Student: The target is a DUF739 domain-containing protein: MDYDLLKVKMKKNKVTYETMAKLLGLTLNGFANKINRTNSSGFYVDEANLIRQKLNLSQEEAFTIFFNN

The starting nanobody is: QVQLVESGGGSVQAGGSLRLSCAASGNTSSLYLMGWFRQGPGKEREGVASIFTSDGSAYYTDSVKGRFTISQDNAKNTIYLQMNSLKPEDTAMYFCAGLGKYSYVSANMKNADYWGRGTQVTVSS

This is the structural model for those sequences.
């Protein structure tokens, strides 16, 4: 499964790809490759930590996004 | 280098409890996510519980929610797995795993930087 729930949470919280990419120290294309799993294994641990804090993810949401994919 | 050593495994009857420990040594400041994995007879290794070492935020697979609790003691560089209401299907070799800052987060944790040797948990009916 790709990061579908993450995309939903970003949209709901009005956090753009550009905003998240800046937070993570990524280019916009670099973020897009990670969230779409295009030529990428996904997010690093430090990136996942920043994302869950930025979006105030619940335990269930963070598990679904990062640990149950 | 980081070394992980599990302890606390053993045999218990269904409904019983066990507490696993995983002591980390070496460059432990490099560990950003730690967790427990298990592999039962004839099964693939599966994630059980994970904890972010920075703030203690914990995450669990569905089959153990409400029964298992992961925790940490940063002063001892140790994480724990409190296992209550044990079932025969919890029988497995339990492994401690650690990930650094730049390890990929993955359910199968094939990318874990460090693994312990495992501790056996056997739950009899």
């Amino acid at each position: 499964m790709d990061y579908d729930l993450l995309k939903v949470k970003m949209k709901k919280n009005k956090v753009t790809y550009e905003t998240m990419a800046k937070l993570l120290g990524l280019t916009l294309n670099g973020f897009a490759n990670k969230i779409n799993r295009t030529n990428s294994s996904g997010f690093y641990v430090d990136e996942a930590n920043l994302i869950r804090q930025k979006l105030n993810l619940s335990q269930e949401e963070a598990f679904t996004i990062f640990f149950n994919n | 280098q980081v070394q992980l050593v599990e302890s606390g495994g053993g045999s218990v009857q269904a409904g019983g409890s066990l507490r696993l420990s995983c002591a980390a040594s070496g460059n432990t400041s490099s560990l950003y996510l730690m967790g427990w994995f298990r592999q039962g007879p004839g099964k693939e290794r599966e994630g059980v519980a994970s904890i972010f070492t920075s703030d203690g935020s914990a995450y669990y697979t569905d089959s153990v929610k409400g029964r298992f609790t992961i925790s940490q003691d940063n002063a001892k560089n140790t994480i724990y797995l409190q296992m209550n209401s044990l079932k025969p299907e919890d029988t497995a070799m339990y492994f401690c795993a650690g990930l650094g800052k730049y390890s990929y987060v993955s359910a199968n944790m094939k990318n874990a930087d460090y693994w312990g040797r495992g501790t056996q948990v056997t739950v009899s009916s």

Tutor: All structures and outcomes here are model predictions, untested by experiment.

Student: Numbering sequentially along each chain, the first candidate is S103→Y in the binder's CDR3, where serine makes a backbone hydrogen bond with target V45. Does it strengthen or weaken the predicted complex?

Tutor: It weakens it, leaving no reliable pose. Tyrosine may be too bulky where the backbones meet.

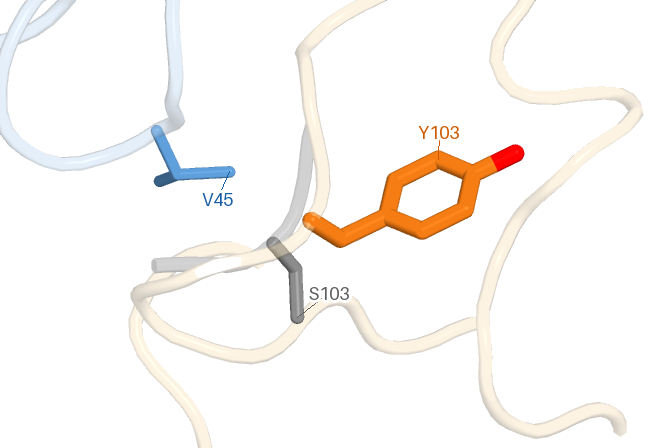
S103→Y near target V45, with the old side chain gray, the new one orange and target residues blue. Only one of the repeated predictions is pictured each time, with dashes for its possible hydrogen bonds; the text follows the consensus of the predictions, so the two can differ.

Student: Binder Y59 in CDR2 touches target Q59, A62, F63 and F67, while Y102 in CDR3 touches Y44 and D46. Does Y59→F/Y102→L hurt predicted binding?

Tutor: Yes, and the pose becomes uncertain. Losing either a hydroxyl or an aromatic ring could be responsible.

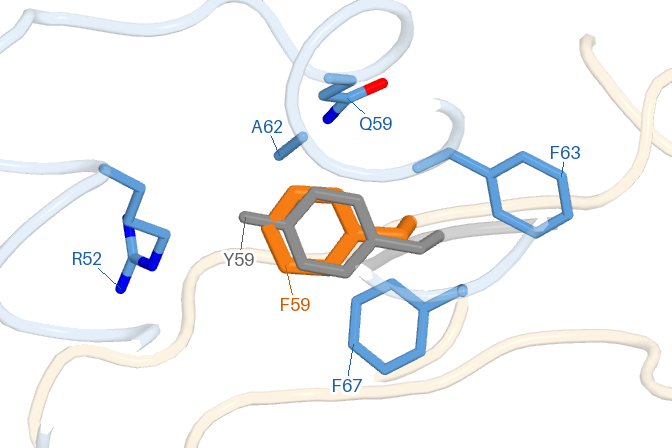
Y59→F with target R52, Q59, A62, F63 and F67.

Student: In CDR2, S50 touches target F67, and F52 touches N49, R52 and F67. Is S50→F/F52→W bad news for binding?

Tutor: No, predicted binding rises, making this the best design so far. F50 reaches target F63, W52 adds A48, and binder Y32 now meets V45 and D46. Larger rings probably cover this partly hydrophobic surface better, though neither replacement can take sole credit.

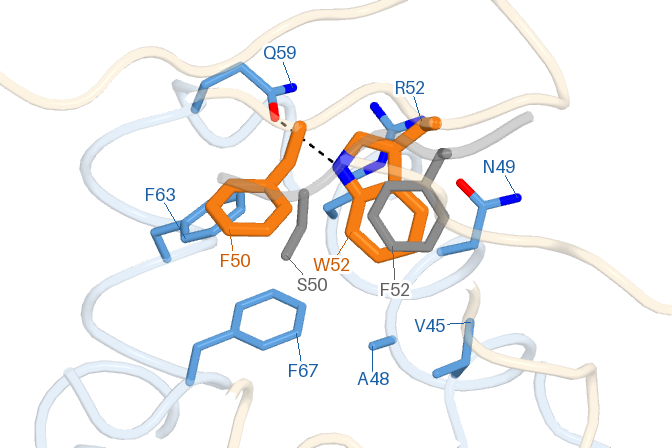
S50→F/F52→W with target V45, A48, N49, R52, Q59, F63 and F67.

Student: Binder Y59 now touches target Q59, E60 and F63. V105 in CDR3 bonds to F43's backbone and touches F43, V45, A48, F66 and F67. Is Y59→L/V105→L a gain, a loss or neutral?

Tutor: Neutral in the prediction, so we keep neither. L59 trades target E60 for A62 and F67, while L105 retains V45, F66 and F67 but loses the backbone bond. The effects may offset each other.

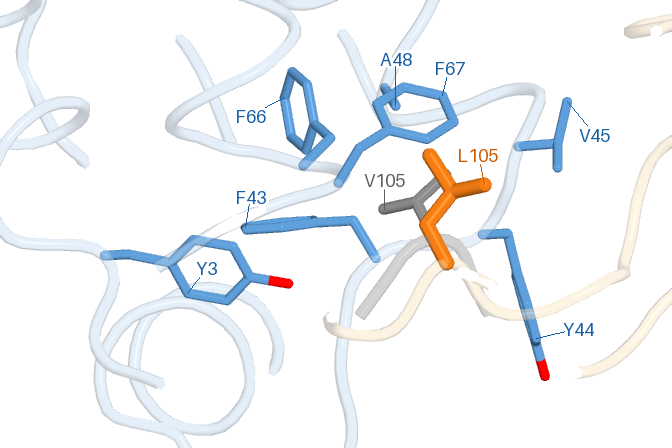
V105→L with target Y3, F43, Y44, V45, A48, F66 and F67.

Student: Y32 in CDR1 rests against target V45 and D46. With Y32→K, would binding suffer?

Tutor: No, it is expected to hold steady, and tyrosine stays. Lysine only grazes those residues, suggesting that the ring's contacts contribute little.

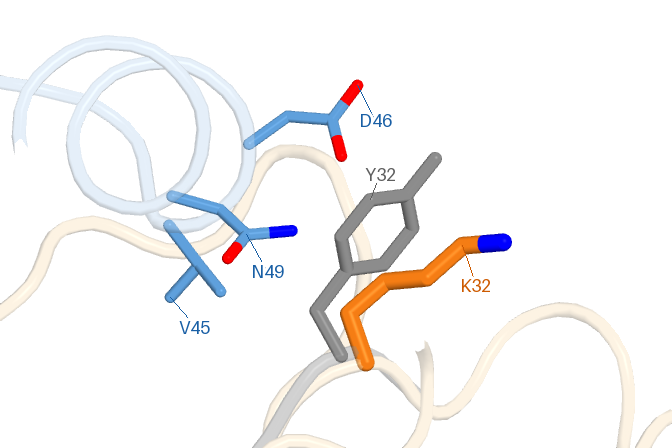
Y32→K with target V45, D46 and N49.

Student: K101 in CDR3 touches target D46 and bonds to it backbone to backbone. Does K101→S strengthen or weaken the complex?

Tutor: Neither, by prediction, so we keep lysine. Serine only brushes V45 and D46, so this contact seems dispensable despite the opposite charges of lysine and aspartate.

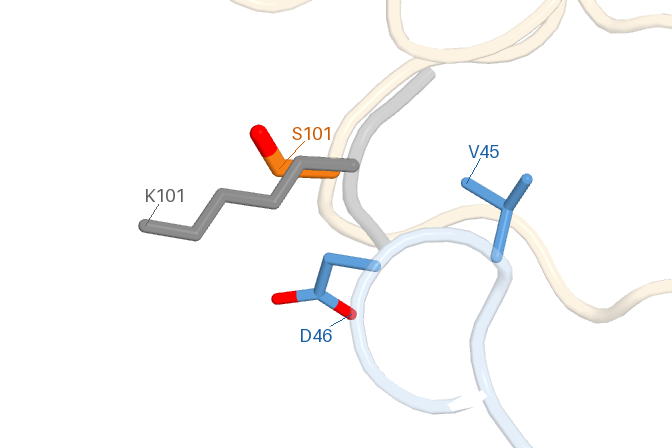
K101→S with target V45 and D46.

Student: Back to binder Y32, against target V45 and D46. Does Y32→H hurt binding?

Tutor: No, predicted binding is essentially unchanged, and we leave it aside. Histidine makes little contact with either, again suggesting that close packing here is optional.

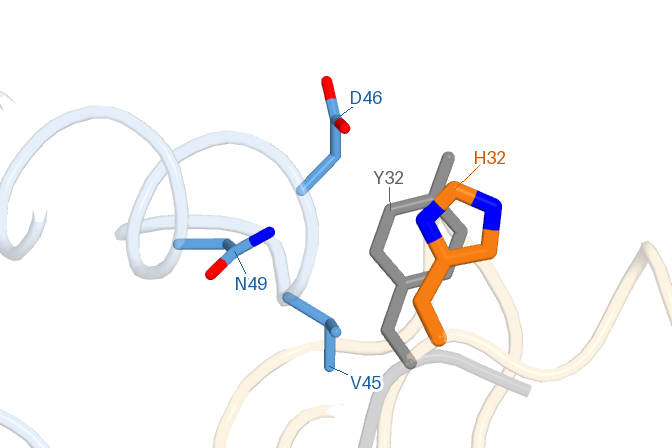
Y32→H with target V45, D46 and N49.

Student: Binder W52 lies against target A48, N49, R52 and F67. Is W52→D bad news?

Tutor: Yes, predicted binding suffers badly, with no dependable pose. Aspartate could in principle pair with R52, but probably cannot replace a broad ring's packing.

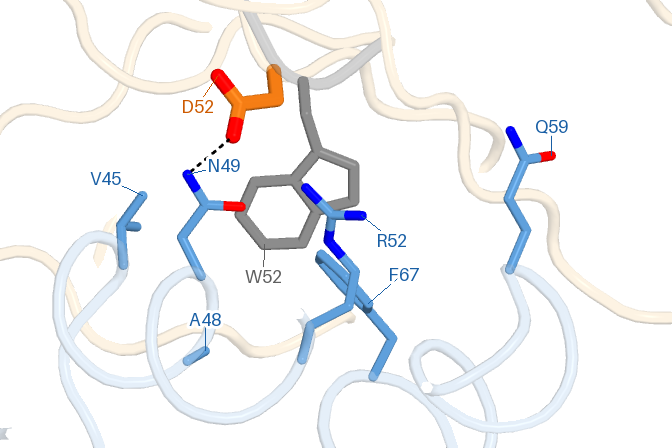
W52→D with target V45, A48, N49, R52, Q59 and F67.

Student: L33 in CDR1 touches target F67, and Y104 in CDR3 touches S41, G42 and Y44. How would you label L33→H/Y104→W?

Tutor: A predicted loss. H33 still touches F67, and W104 trades S41 for F43. Histidine may be too polar there, or tryptophan too large; this pair cannot tell us which.

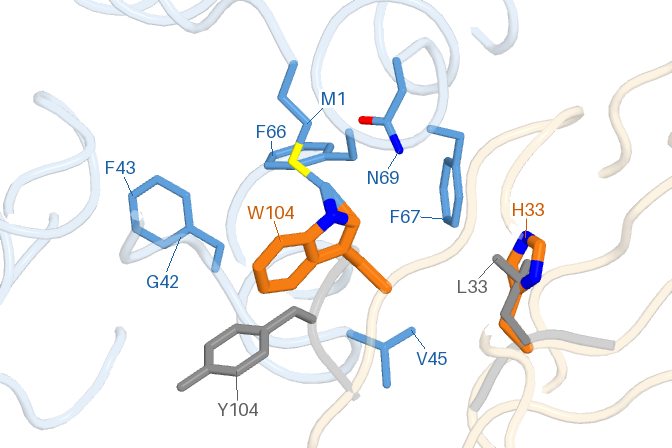
L33→H/Y104→W with target M1, G42, F43, V45, F66, F67 and N69.

Student: With just L33→I, at that same contact with target F67, would binding suffer?

Tutor: Yes, the model says it would. Isoleucine keeps F67 and even adds V45, so the contacts don't explain the decline. Leucine's shape may simply fit better.

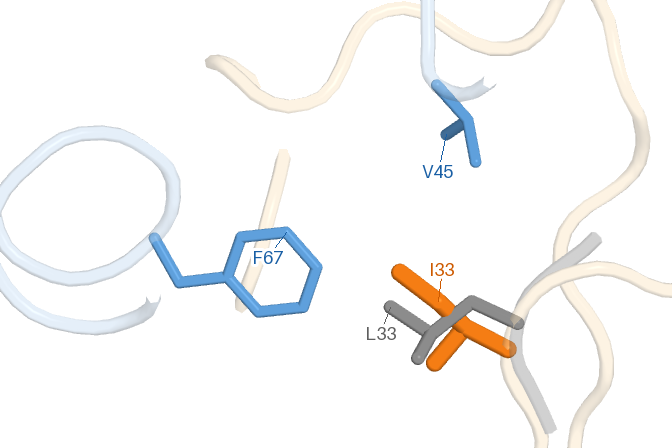
L33→I with target V45 and F67.

Student: Binder W52 covers target A48, N49, R52 and F67, and L99 in CDR3 touches V45. Does W52→I/L99→V strengthen or weaken the complex?

Tutor: It greatly weakens the predicted complex, and no convincing pose remains. Both side chains shrink, so hydrophobicity without enough size may fall short, though their effects cannot be separated.

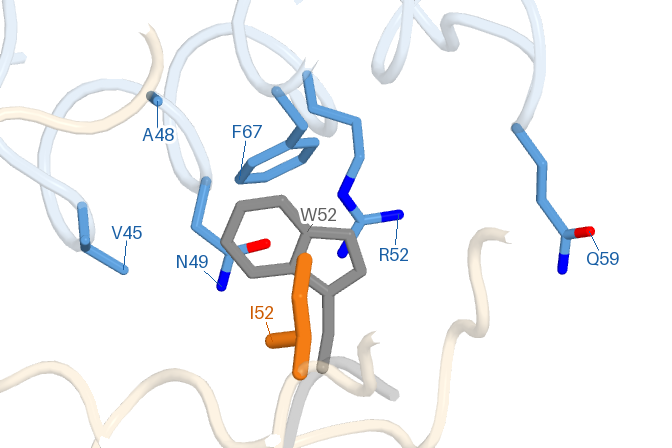
W52→I with target V45, A48, N49, R52, Q59 and F67.

Student: S106 in CDR3 lightly brushes target M1, Y3, G42, F43 and F66. Does S106→T hurt binding?

Tutor: No, computed binding hardly changes, and serine stays. Threonine skims M1, F66, F67 and N68; such loose contact presumably leaves room for its extra methyl.

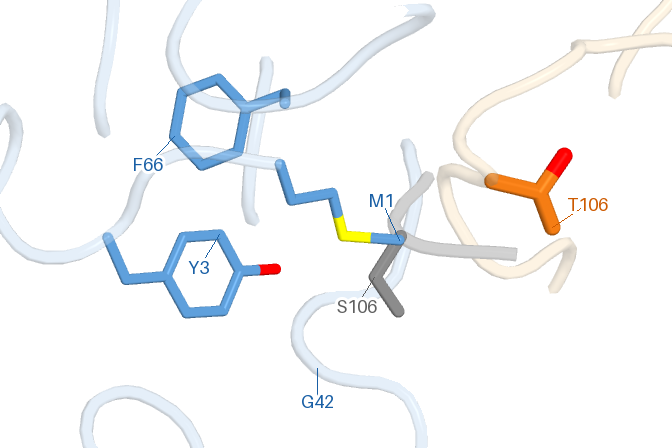
S106→T with target M1, Y3, G42 and F66.

Student: D55 in CDR2 forms a salt bridge with target R52. Is D55→R bad news?

Tutor: Yes, predicted binding falls sharply, and the binder has no reliable placement. The likely cause is losing the salt bridge and bringing positive charges together.

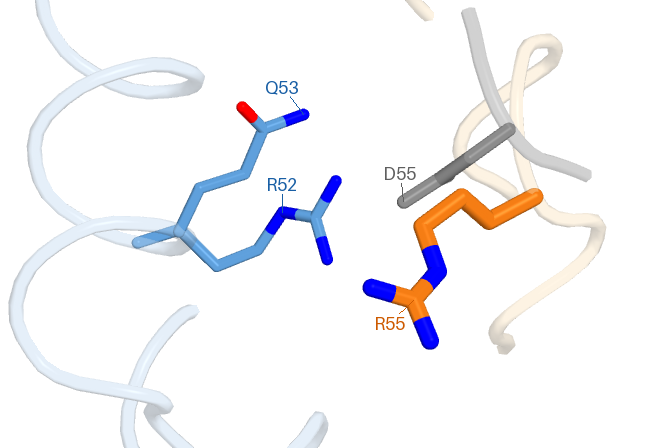
D55→R with target R52 and Q53.

Student: Take that D55 bridge to target R52 again, along with binder A58, which just grazes Q59. Is D55→E/A58→Y a gain, a loss or neutral?

Tutor: A large predicted loss, without a trustworthy pose. Glutamate keeps the charge but may reach too far, or tyrosine may crowd the CDR2 loop.

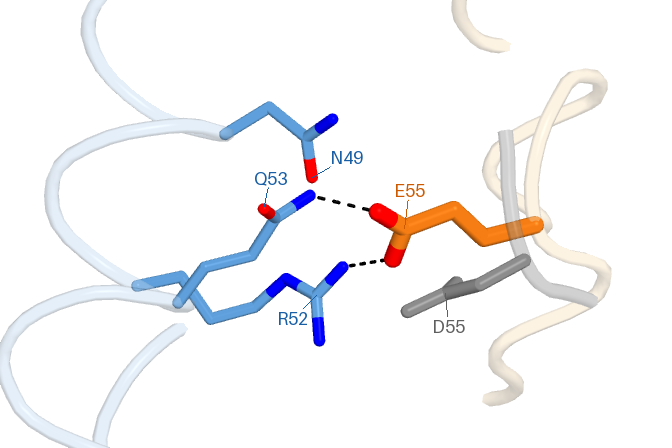
D55→E with target N49, R52 and Q53.

Student: If binder Y32, still against target V45 and D46, undergoes Y32→P, would binding suffer?

Tutor: No, it is predicted to improve, and this becomes the best design so far. Proline touches only V45, so added contact isn't the explanation. Since lysine and histidine were neutral, proline may help by stiffening CDR1.

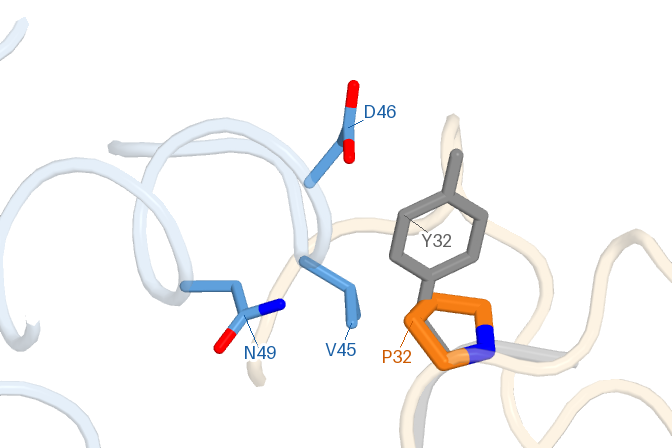
Y32→P with target V45, D46 and N49.

Student: Binder A58 makes only glancing contact with target Q59. Does A58→L strengthen or weaken the complex?

Tutor: The modelled complex weakens. L58 gains a backbone hydrogen bond to Q59, but binder Y59 loses its contact there. Extra bulk may shift the loop, which would also fit the earlier candidate with tyrosine here.

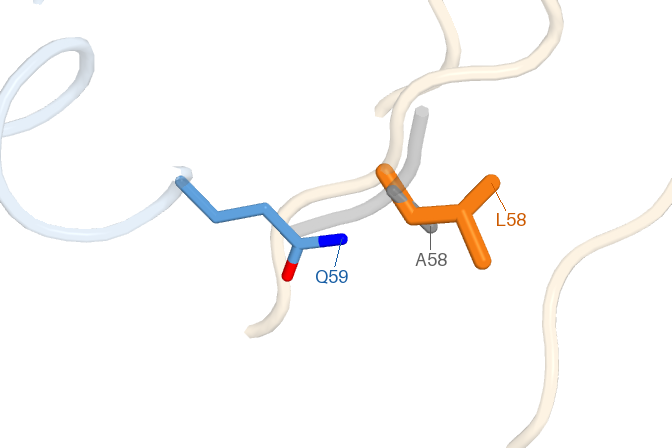
A58→L with target Q59.

Student: Binder V105 bonds to target F43's backbone and sits against V45, F66 and F67. Does V105→S hurt binding?

Tutor: No, it helps predicted binding greatly, giving a new best design so far. Serine keeps those contacts and adds hydrogen bonds to the backbones of F43 and F66. Binder S106 also gains target M1 and N68, and L33 gains F63. A small hydroxyl probably satisfies backbone groups that valine and leucine side chains cannot.

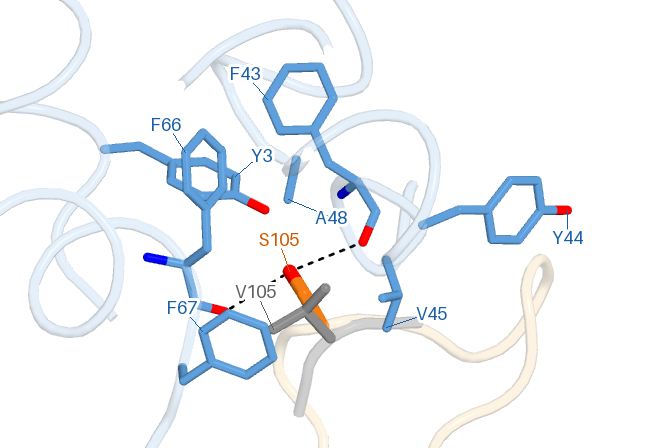
V105→S with target Y3, F43, Y44, V45, A48, F66 and F67.

Student: S57 in CDR2 touches target Q59. Is S57→K bad news?

Tutor: No, the prediction is neutral, so serine stays. Lysine touches Q59 too, and its charge apparently adds nothing.

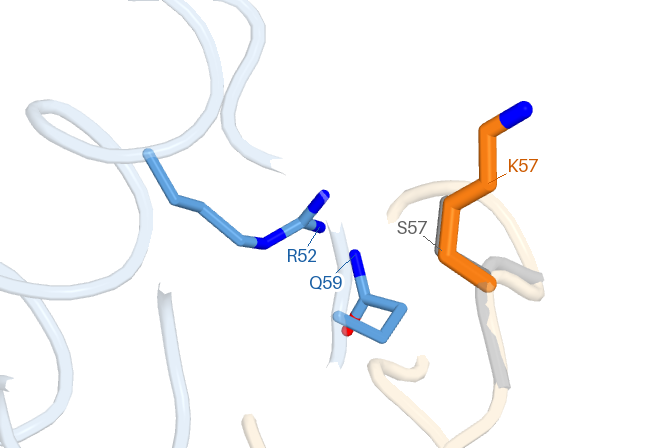
S57→K with target R52 and Q59.

Student: Which design is best overall?

Tutor: The one carrying Y32→P/S50→F/F52→W/V105→S, predicted to bind far better than the start, with a confidently modelled interface: QVQLVESGGGSVQAGGSLRLSCAASGNTSSLPLMGWFRQGPGKEREGVAFIWTSDGSAYYTDSVKGRFTISQDNAKNTIYLQMNSLKPEDTAMYFCAGLGKYSYSSANMKNADYWGRGTQVTVSS

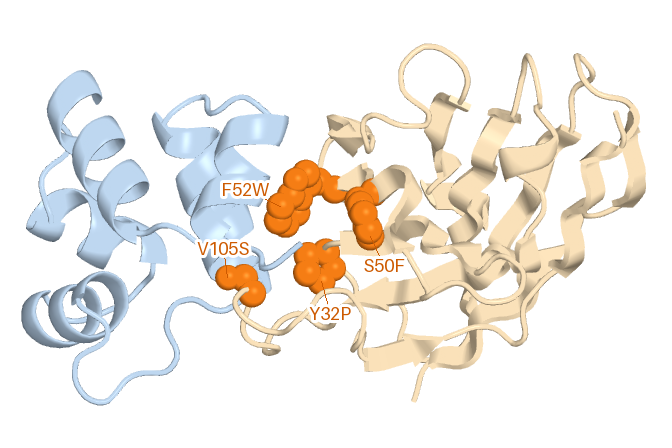
The final complex, with the target pale blue, the binder pale orange and side chains that differ from the start as orange spheres.

Student: What does this target want from a binder?

Tutor: The predictions favor hydrophobic cover over target V45, F63 and F67. That comes from leucine at binder position 33 and large aromatics at 50 and 52, with W52 also hydrogen bonding to target Q59. Binder P32 and L99 rest on V45, and Y59 on F63.

They favor aspartate at binder position 55, pairing with target R52, while framework K65 pairs with target E60. CDR3 follows the target's backbone at F43, V45 and D46, with small serines preferred at 103 and 105. S105 shows that a site lined with hydrophobic residues can still reward a hydrogen bond donor.

Binder positions 57, 101 and 106 tolerate the replacements tried. The predictions argue against positive charge at 55, small side chains at 52, isoleucine at 33, and added bulk at 58 or 103.